The starting design was a helical minibinder of 65 residues, and its target was a CdiI immunity protein domain-containing protein, or possibly one domain of it.

Target sequence: MSIYSNIDKYIDYFSNTNREFCIIVSGYPEYEDELYNFIDEVYKSDLLKKDYRPYLESLEDSEELFNIIGTEEIIEYIDMADFETVKALLTYYVRWHRFDDEAWEWVAETGIFFKLLNRIKEIVG

Starting design: MTKAETMLRKFIKVAEPKNPKLAKEIRDFLENEYLPRLGDLDAADAAFMRFIKDHKKAIRNVLQQ

Backbone model:
């Protein structure tokens, strides 16, 4: 709900991929408030697909998808992704922070959050 | 142990000699808000992110001393 009413704000935020999304303080990333706000709104929303990994593993092209999901090649894949796949990918990237606390900076810098949000906006109107 | 718990425990150790009030706040959050939510990692993640956002300047200050 609130992520949908704020989607244009977050698209604008992520559109500048040269933005300093975080600074590193004694080995720990400190993210900007707007990025923390974005993540919180995703976690509160119906965009968070709890079974995202089994869903992605069930896709016909799953092996190819997992080969590119950590690379910029995912950008072209997102162009053609349906809504359930977009939700699963968004969930994959926001939860990646559990394993790599700098993951969100990379995801933002490569334009993946920007692309996912634009795709969501295309699909939902 | 989650990476978030590892981080919080390190922040407590760094803060204790420098800002004992902050160390207490982090310890109270860890024990009363974060650990009880570990049965639902999304709820724990959300609580962790809000806490970090709200305290990031104070945490940065003790980390940089």
């Amino acid at each position: 709900m609130s992520i949908y009413s704020n989607i244009d704000k977050y698209i604008d935020y992520f559109s500048n991929t040269n933005r300093e999304f975080c600074i590193i303080v004694s080995g720990y990333p400190e993210y900007e408030d707007e990025l923390y706000n974005f993540i919180d709104e995703v976690y509160k929303s119906d965009l968070l697909k709890k079974d995202y990994r089994p869903y992605l593993e069930s896709l016909e092209d799953s092996e190819e998808l997992f080969n590119i999901i950590g690379t910029e090649e995912i950008i072209e894949y997102i162009d053609m992704a349906d809504f359930e796949t977009v939700k699963a990918l968004l969930t994959y990237y926001v939860r990646w922070h559990r394993f790599d606390d700098e993951a969100w900076e990379w995801v933002a810098e490569t334009g993946i959050f920007f692309k996912l949000l634009n795709r969501i906006k295309e699909i939902v109107g | 142990m989650t990476k978030a718990e590892t981080m919080l425990r390190k922040f407590i150790k760094v803060a204790e000699p420098k800002n004992p009030k902050l160390a207490k706040e982090i310890r109270d959050f860890l024990e009363n808000e974060y650990l009880p939510r570990l049965g639902d990692l999304d709820a724990a993640d959300a609580a962790f992110m809000r806490f970090i956002k709200d305290h990031k300047k104070a945490i940065r200050n003790v980390l940089q001393q």

The binder lay against the target mainly through its third helix. Near the start of that helix, D42 and D45 faced a basic patch around the target's R95 and R98. The middle covered the target's Y36 and neighboring acids, and the far end reached the target's V25. The first helix added contacts with the target's Y28 and F99.

All structures and binding outcomes here were computed, and none was tested experimentally. Each round changed the parent, meaning the best design so far.

Round 1 changed D to E at position 42. The aspartate had packed on the target's Y43 and L48 and formed salt bridges with its K50, R95 and R98. With this change, predicted affinity fell sharply. No reliable binding arrangement emerged. Since the charge was preserved, the extra methylene probably misplaced the carboxylate.

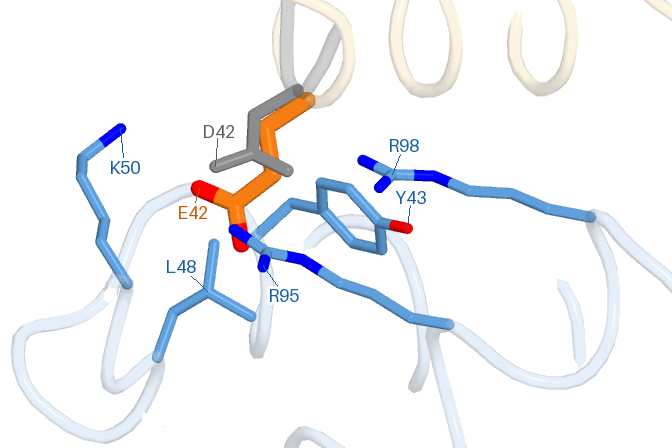
D to E at 42, overlaid on the parent's pose near target Y43, K50, R95 and R98, with the old side chain gray, the new one orange and target residues blue. These views use one predicted model apiece and draw its polar contacts as dashes; the text counts only contacts that most of the models share.

Round 2 changed D to K at the same position, and F to D at position 48, which had grazed the target's H97. Predicted binding trailed the parent's badly, and the complex could not be placed with confidence. Lysine would be repelled by the basic patch, though the second change may also have hurt.

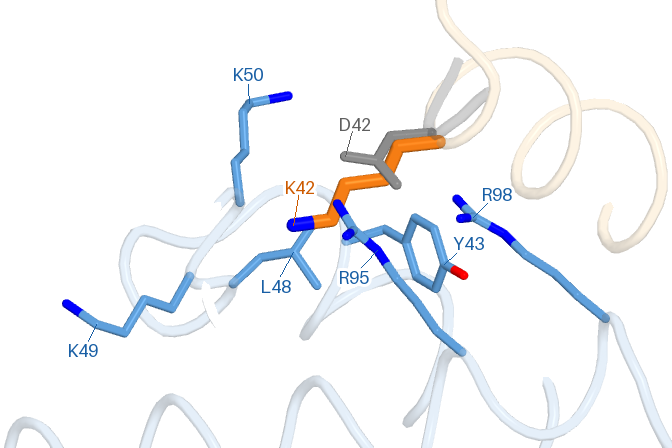
D to K at 42, overlaid on the parent's pose near target K50, R95 and R98.

Round 3 changed D to T at position 45 and R to E at position 50. D45 had hydrogen-bonded to the target's Y43 and paired with its R98, while R50 had paired with its D40. Modelled binding deteriorated greatly, leaving no dependable pose. Either lost salt bridge could have been responsible.

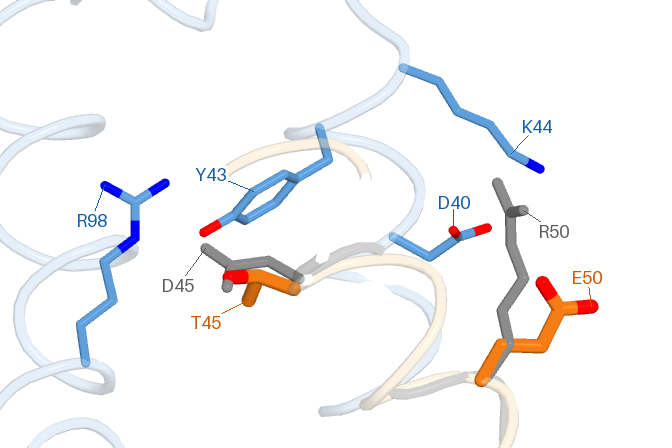
D to T at 45 and R to E at 50, overlaid on the parent's pose near target D40, Y43 and R98.

Round 4 changed M to L at position 7 and F to K at position 11, both of which had packed on the target's Y28. The pair was highly detrimental to predicted binding. No convincing complex formed, perhaps because the tyrosine lost its hydrophobic cover.

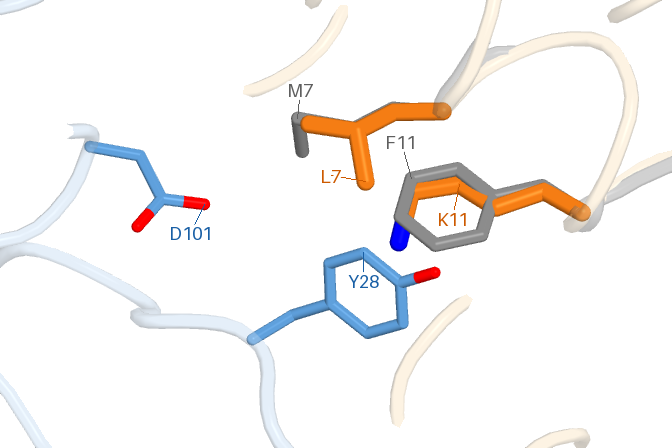
M to L at 7 and F to K at 11, overlaid on the parent's pose near target Y28.

Round 5 changed F to Y at position 11, the ring resting on the target's Y28. Expected affinity dropped steeply. The new tyrosine only brushed Y28, and the binder's Q64 left the target's V25. The added hydroxyl apparently suited this nonpolar contact poorly.

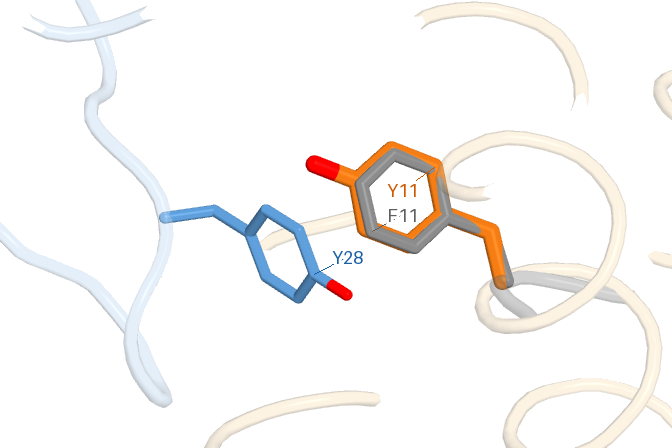
F to Y at 11, beside target Y28.

Round 6 changed K to I at position 10, which had skimmed the target's Y28, and L to F at position 41, which had packed on its R98. The variant's computed binding fell far short of the parent's. Without a trustworthy pose, the cause remained unclear.

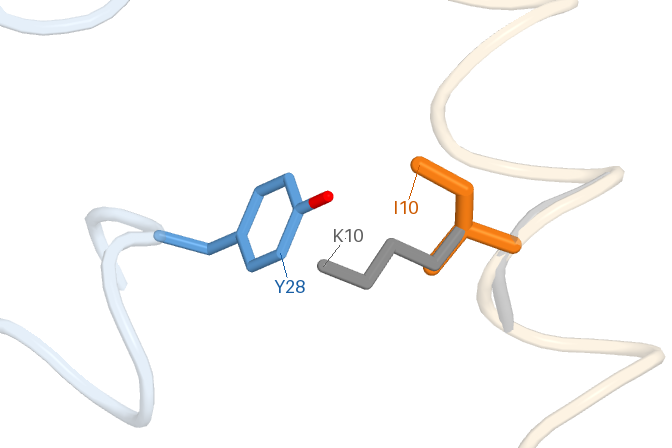
K to I at 10, overlaid on the parent's pose near target Y28.

Round 7 changed R to K at position 37, in the second helix and without lasting target contact, and K to G at position 53. K53 had packed on the target's D33 and Y36 and hydrogen-bonded to its N37. Predicted binding worsened severely, and no pose was credible. Glycine was the likelier culprit, since it removes those contacts and destabilizes helices.

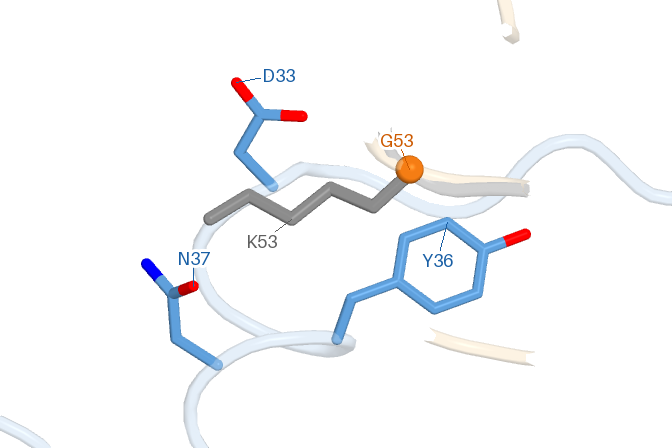
K to G at 53, overlaid on the parent's pose near target D33, Y36 and N37.

Round 8 changed L to F at position 63, where leucine had packed on the target's V25 and made a backbone hydrogen bond to its S26. This was very harmful to modelled binding. Phenylalanine touched both residues but lost the hydrogen bond, and the binder's K3 and Q64 lost their packing. The larger ring may have shifted the binder.

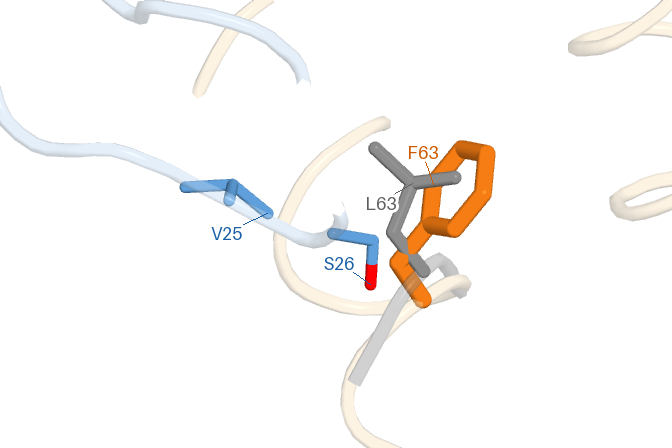
L to F at 63, beside target V25 and S26.

Round 9 changed M to V at position 49, which had packed on the target's Y36 and W104. Predicted affinity rose greatly, and this variant became the parent. Valine packed on the target's Y36 and I39, and the binder's A46 now met the target's Y43. The shorter side chain probably let the helix settle closer.

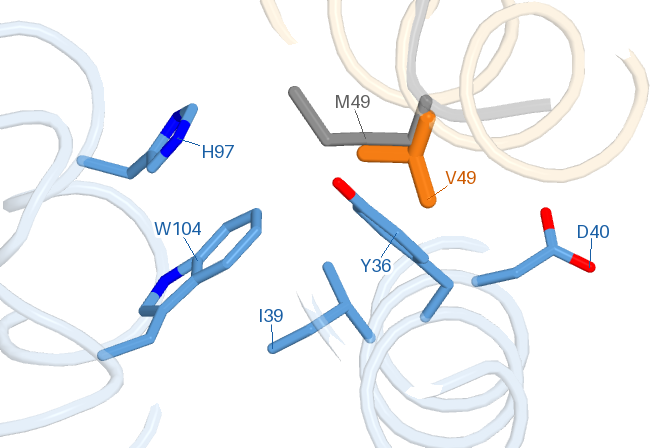
M to V at 49, near target Y36, I39 and W104.

Round 10 changed D to W at position 42, the aspartate in the basic patch. Computed binding lagged far behind the new parent's, with no reliable placement. A bulky, neutral indole could not supply the salt bridges and probably crowded the site.

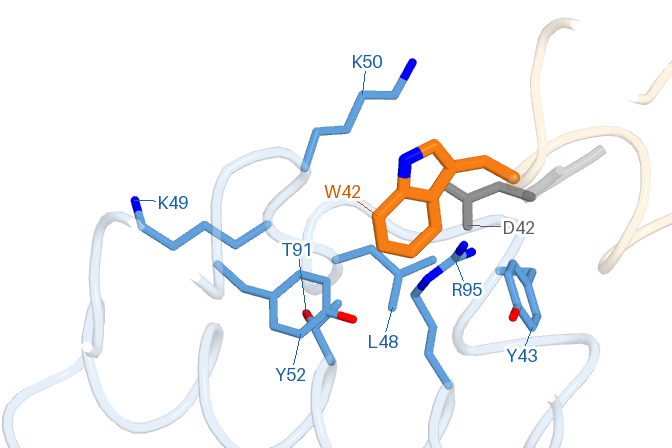
D to W at 42, near target Y43, K50 and R95.

Round 11 changed L to E at position 41 and L to W at position 63, which had packed on the target's R98 and V25 respectively. Predicted binding deteriorated sharply. Glutamate did pair with R98, and tryptophan hydrogen-bonded to the target's S26, but the binder's D42 lost the target's L48 and K50. As in round 8, bulk at 63 was suspect, although it was not isolated here.

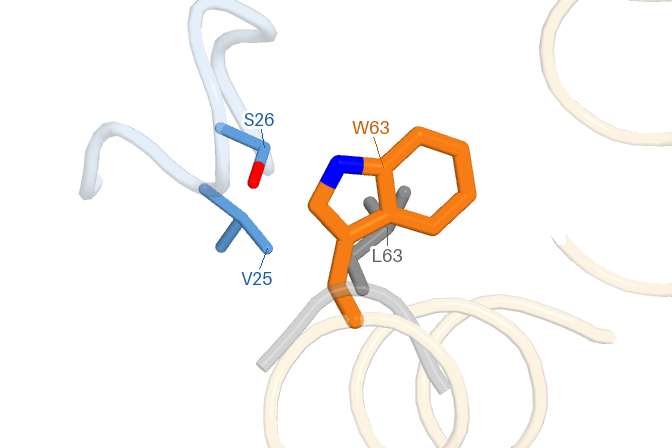
L to W at 63, beside target V25 and S26.

Round 12 changed D to Y at binder position 40, a loop residue in slight contact with the target's K50. For modelled binding, this was strongly detrimental. Tyrosine found no steady partner, and the binder's D42 again lost L48 and K50. The aspartate may have helped position the start of the third helix.

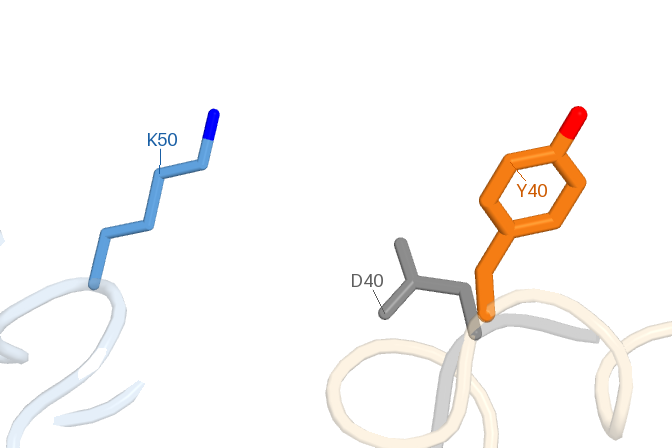
D to Y at 40, near target K50.

Round 13 changed K to G at position 3, which in the starting design had packed on the target's F99. Expected affinity decreased steeply. Glycine made a backbone hydrogen bond with the target's R98, but the distant binder residues R60 and Q64 came off the target's V25. A looser first helix may have altered how the whole binder sat.

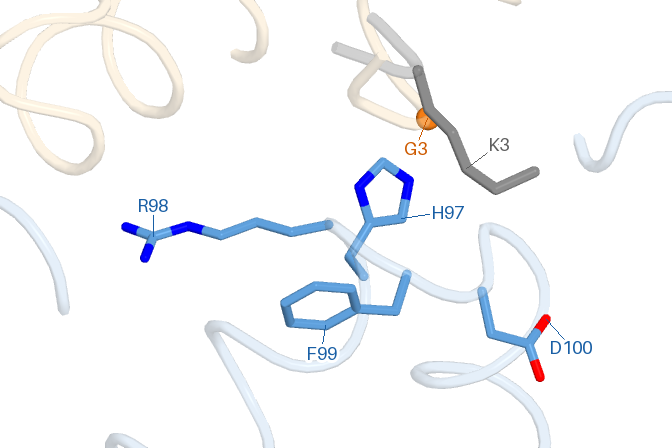
K to G at 3, near target R98 and F99.

Round 14 changed M to K at position 7 and Q to D at position 64, which had packed on the target's Y28 and V25 respectively. Predicted binding resembled the parent's, and the parent was retained. Lysine kept Y28 and added a salt bridge to the target's D101, while aspartate hardly reached V25 and the binder's K10 left Y28. Gains and losses may have cancelled.

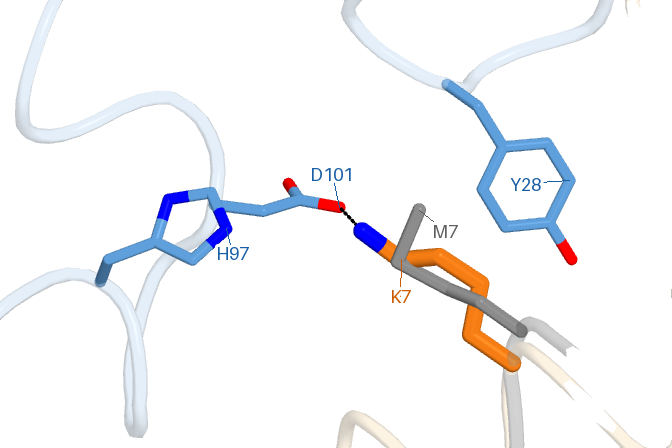
M to K at 7, near target Y28 and D101.

Round 15 changed I to V at position 52, which had packed on the target's Y36. Computed binding was essentially unchanged, so isoleucine stayed. Valine made the same contact, suggesting that the extra methyl group mattered little.

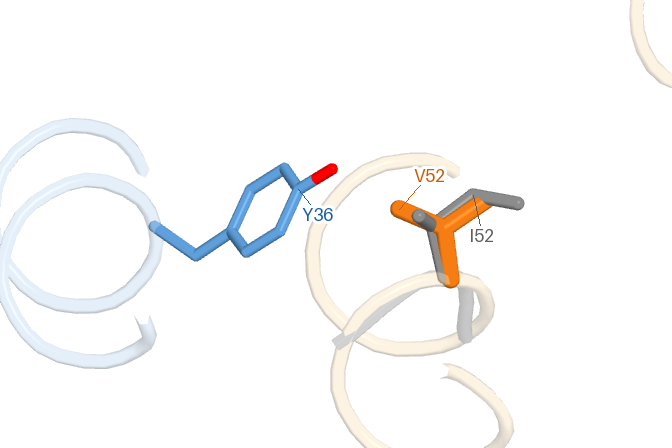
I to V at 52, beside target Y36.

Round 16 changed D to N at position 45, the partner of the target's Y43 and R98. This was very damaging to predicted binding. Asparagine still packed on Y43 but lost the hydrogen bond and its hold on R98, and the binder's D42 lost the target's K50. Because the two side chains are nearly the same size, charge was probably what counted.

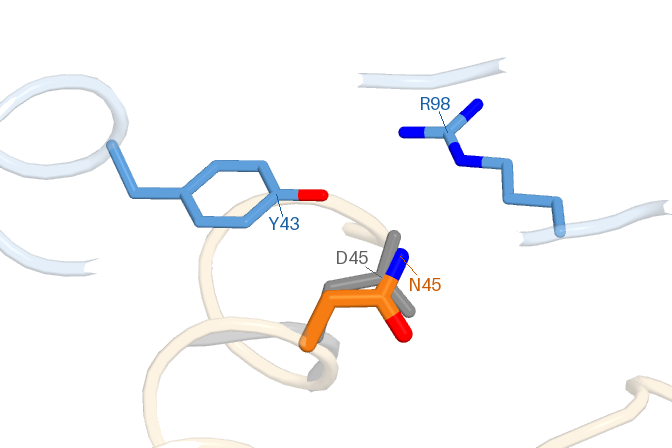
D to N at 45, near target Y43 and R98.

Round 17 changed R to G at position 50, the partner of the target's D40, and K to R at position 56. K56 had packed on the target's E30, hydrogen-bonded to its Y31 backbone and paired with its D33. Modelled affinity fell a long way. Arginine kept D33 and packed on Y36 but lost E30 and Y31, while glycine made no steady contact. The binder's K53 picked up the target's D40, apparently without compensating. Either change could have caused the decline.

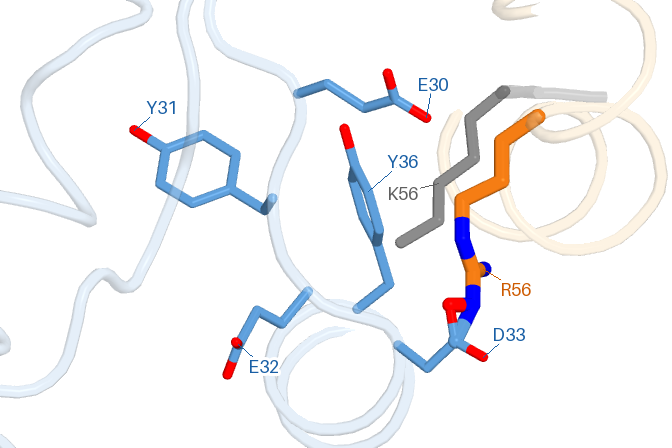
K to R at 56, near target E30, Y31, D33 and Y36.

Round 18 changed K to W at position 56, the lysine among the target's E30, Y31 and D33. Predicted binding was far below the parent's. Tryptophan packed on the target's V25 and hydrogen-bonded to E30, but the bonds to Y31 and D33 vanished, and the binder's L63 left V25. This acidic site seemed to prefer a slender cation.

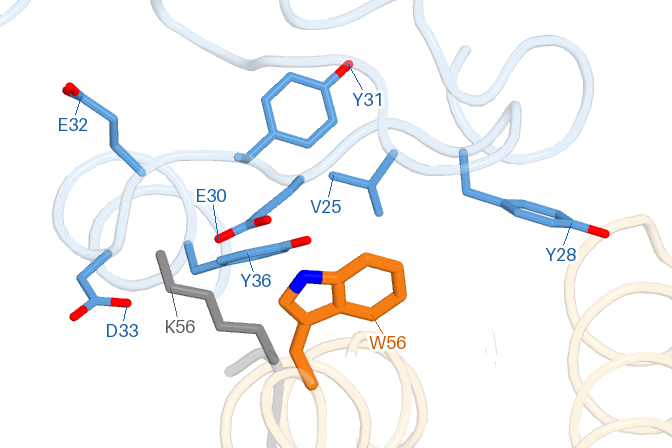
K to W at 56, near target V25, E30, Y31 and D33.

Round 19 changed M to R at position 7 and K to E at position 10, both of which had packed on the target's Y28. Predicted binding improved, and both changes were carried forward. Arginine kept Y28, paired with the target's D101 and hydrogen-bonded to its G27 backbone, while glutamate had no steady target contact. The binder's F48 also gained packing on the target's H97. Lysine had reached D101 too, so the extra hydrogen bond may have mattered, but arginine was never tried alone.

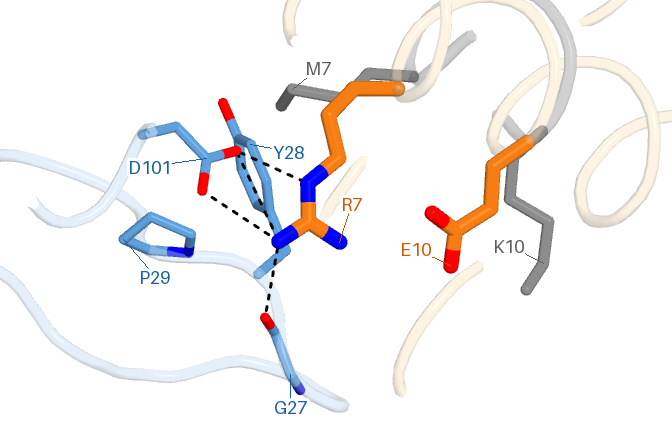
M to R at 7 and K to E at 10, near target G27, Y28 and D101.

That variant was the best overall. It carried R7, E10 and V49, and was predicted to bind far better than the starting design, with a confidently modelled interface.

Final design: MTKAETRLREFIKVAEPKNPKLAKEIRDFLENEYLPRLGDLDAADAAFVRFIKDHKKAIRNVLQQ

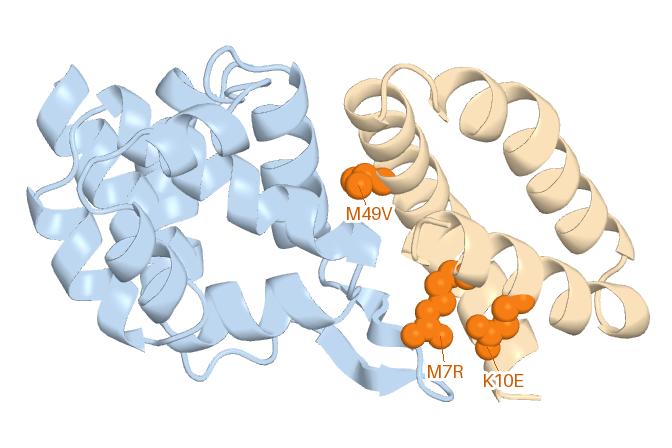
The final complex, with the target pale blue, the binder pale orange and the side chains that differ from the start as orange spheres.

For this target, the predictions favor short acids at binder positions 42 and 45, facing the target's Y43, R95 and R98. Against the target's Y36 they favor compact hydrophobic residues: valine at 49, and isoleucine or valine at 52. The best design met the target's acidic stretch from E30 to D40 with its own R50, K53, K56 and R60, though only K56 was changed alone. Around the target's Y28 and V25, the predictions favor phenylalanine at 11, leucine at 63 and, less certainly, arginine at 7.

They argue against lengthening the acid at 42, neutralizing the one at 45, adding a hydroxyl at 11, putting glycine at contact positions in the helices, and placing large aromatics at binder positions 40, 42, 56 or 63.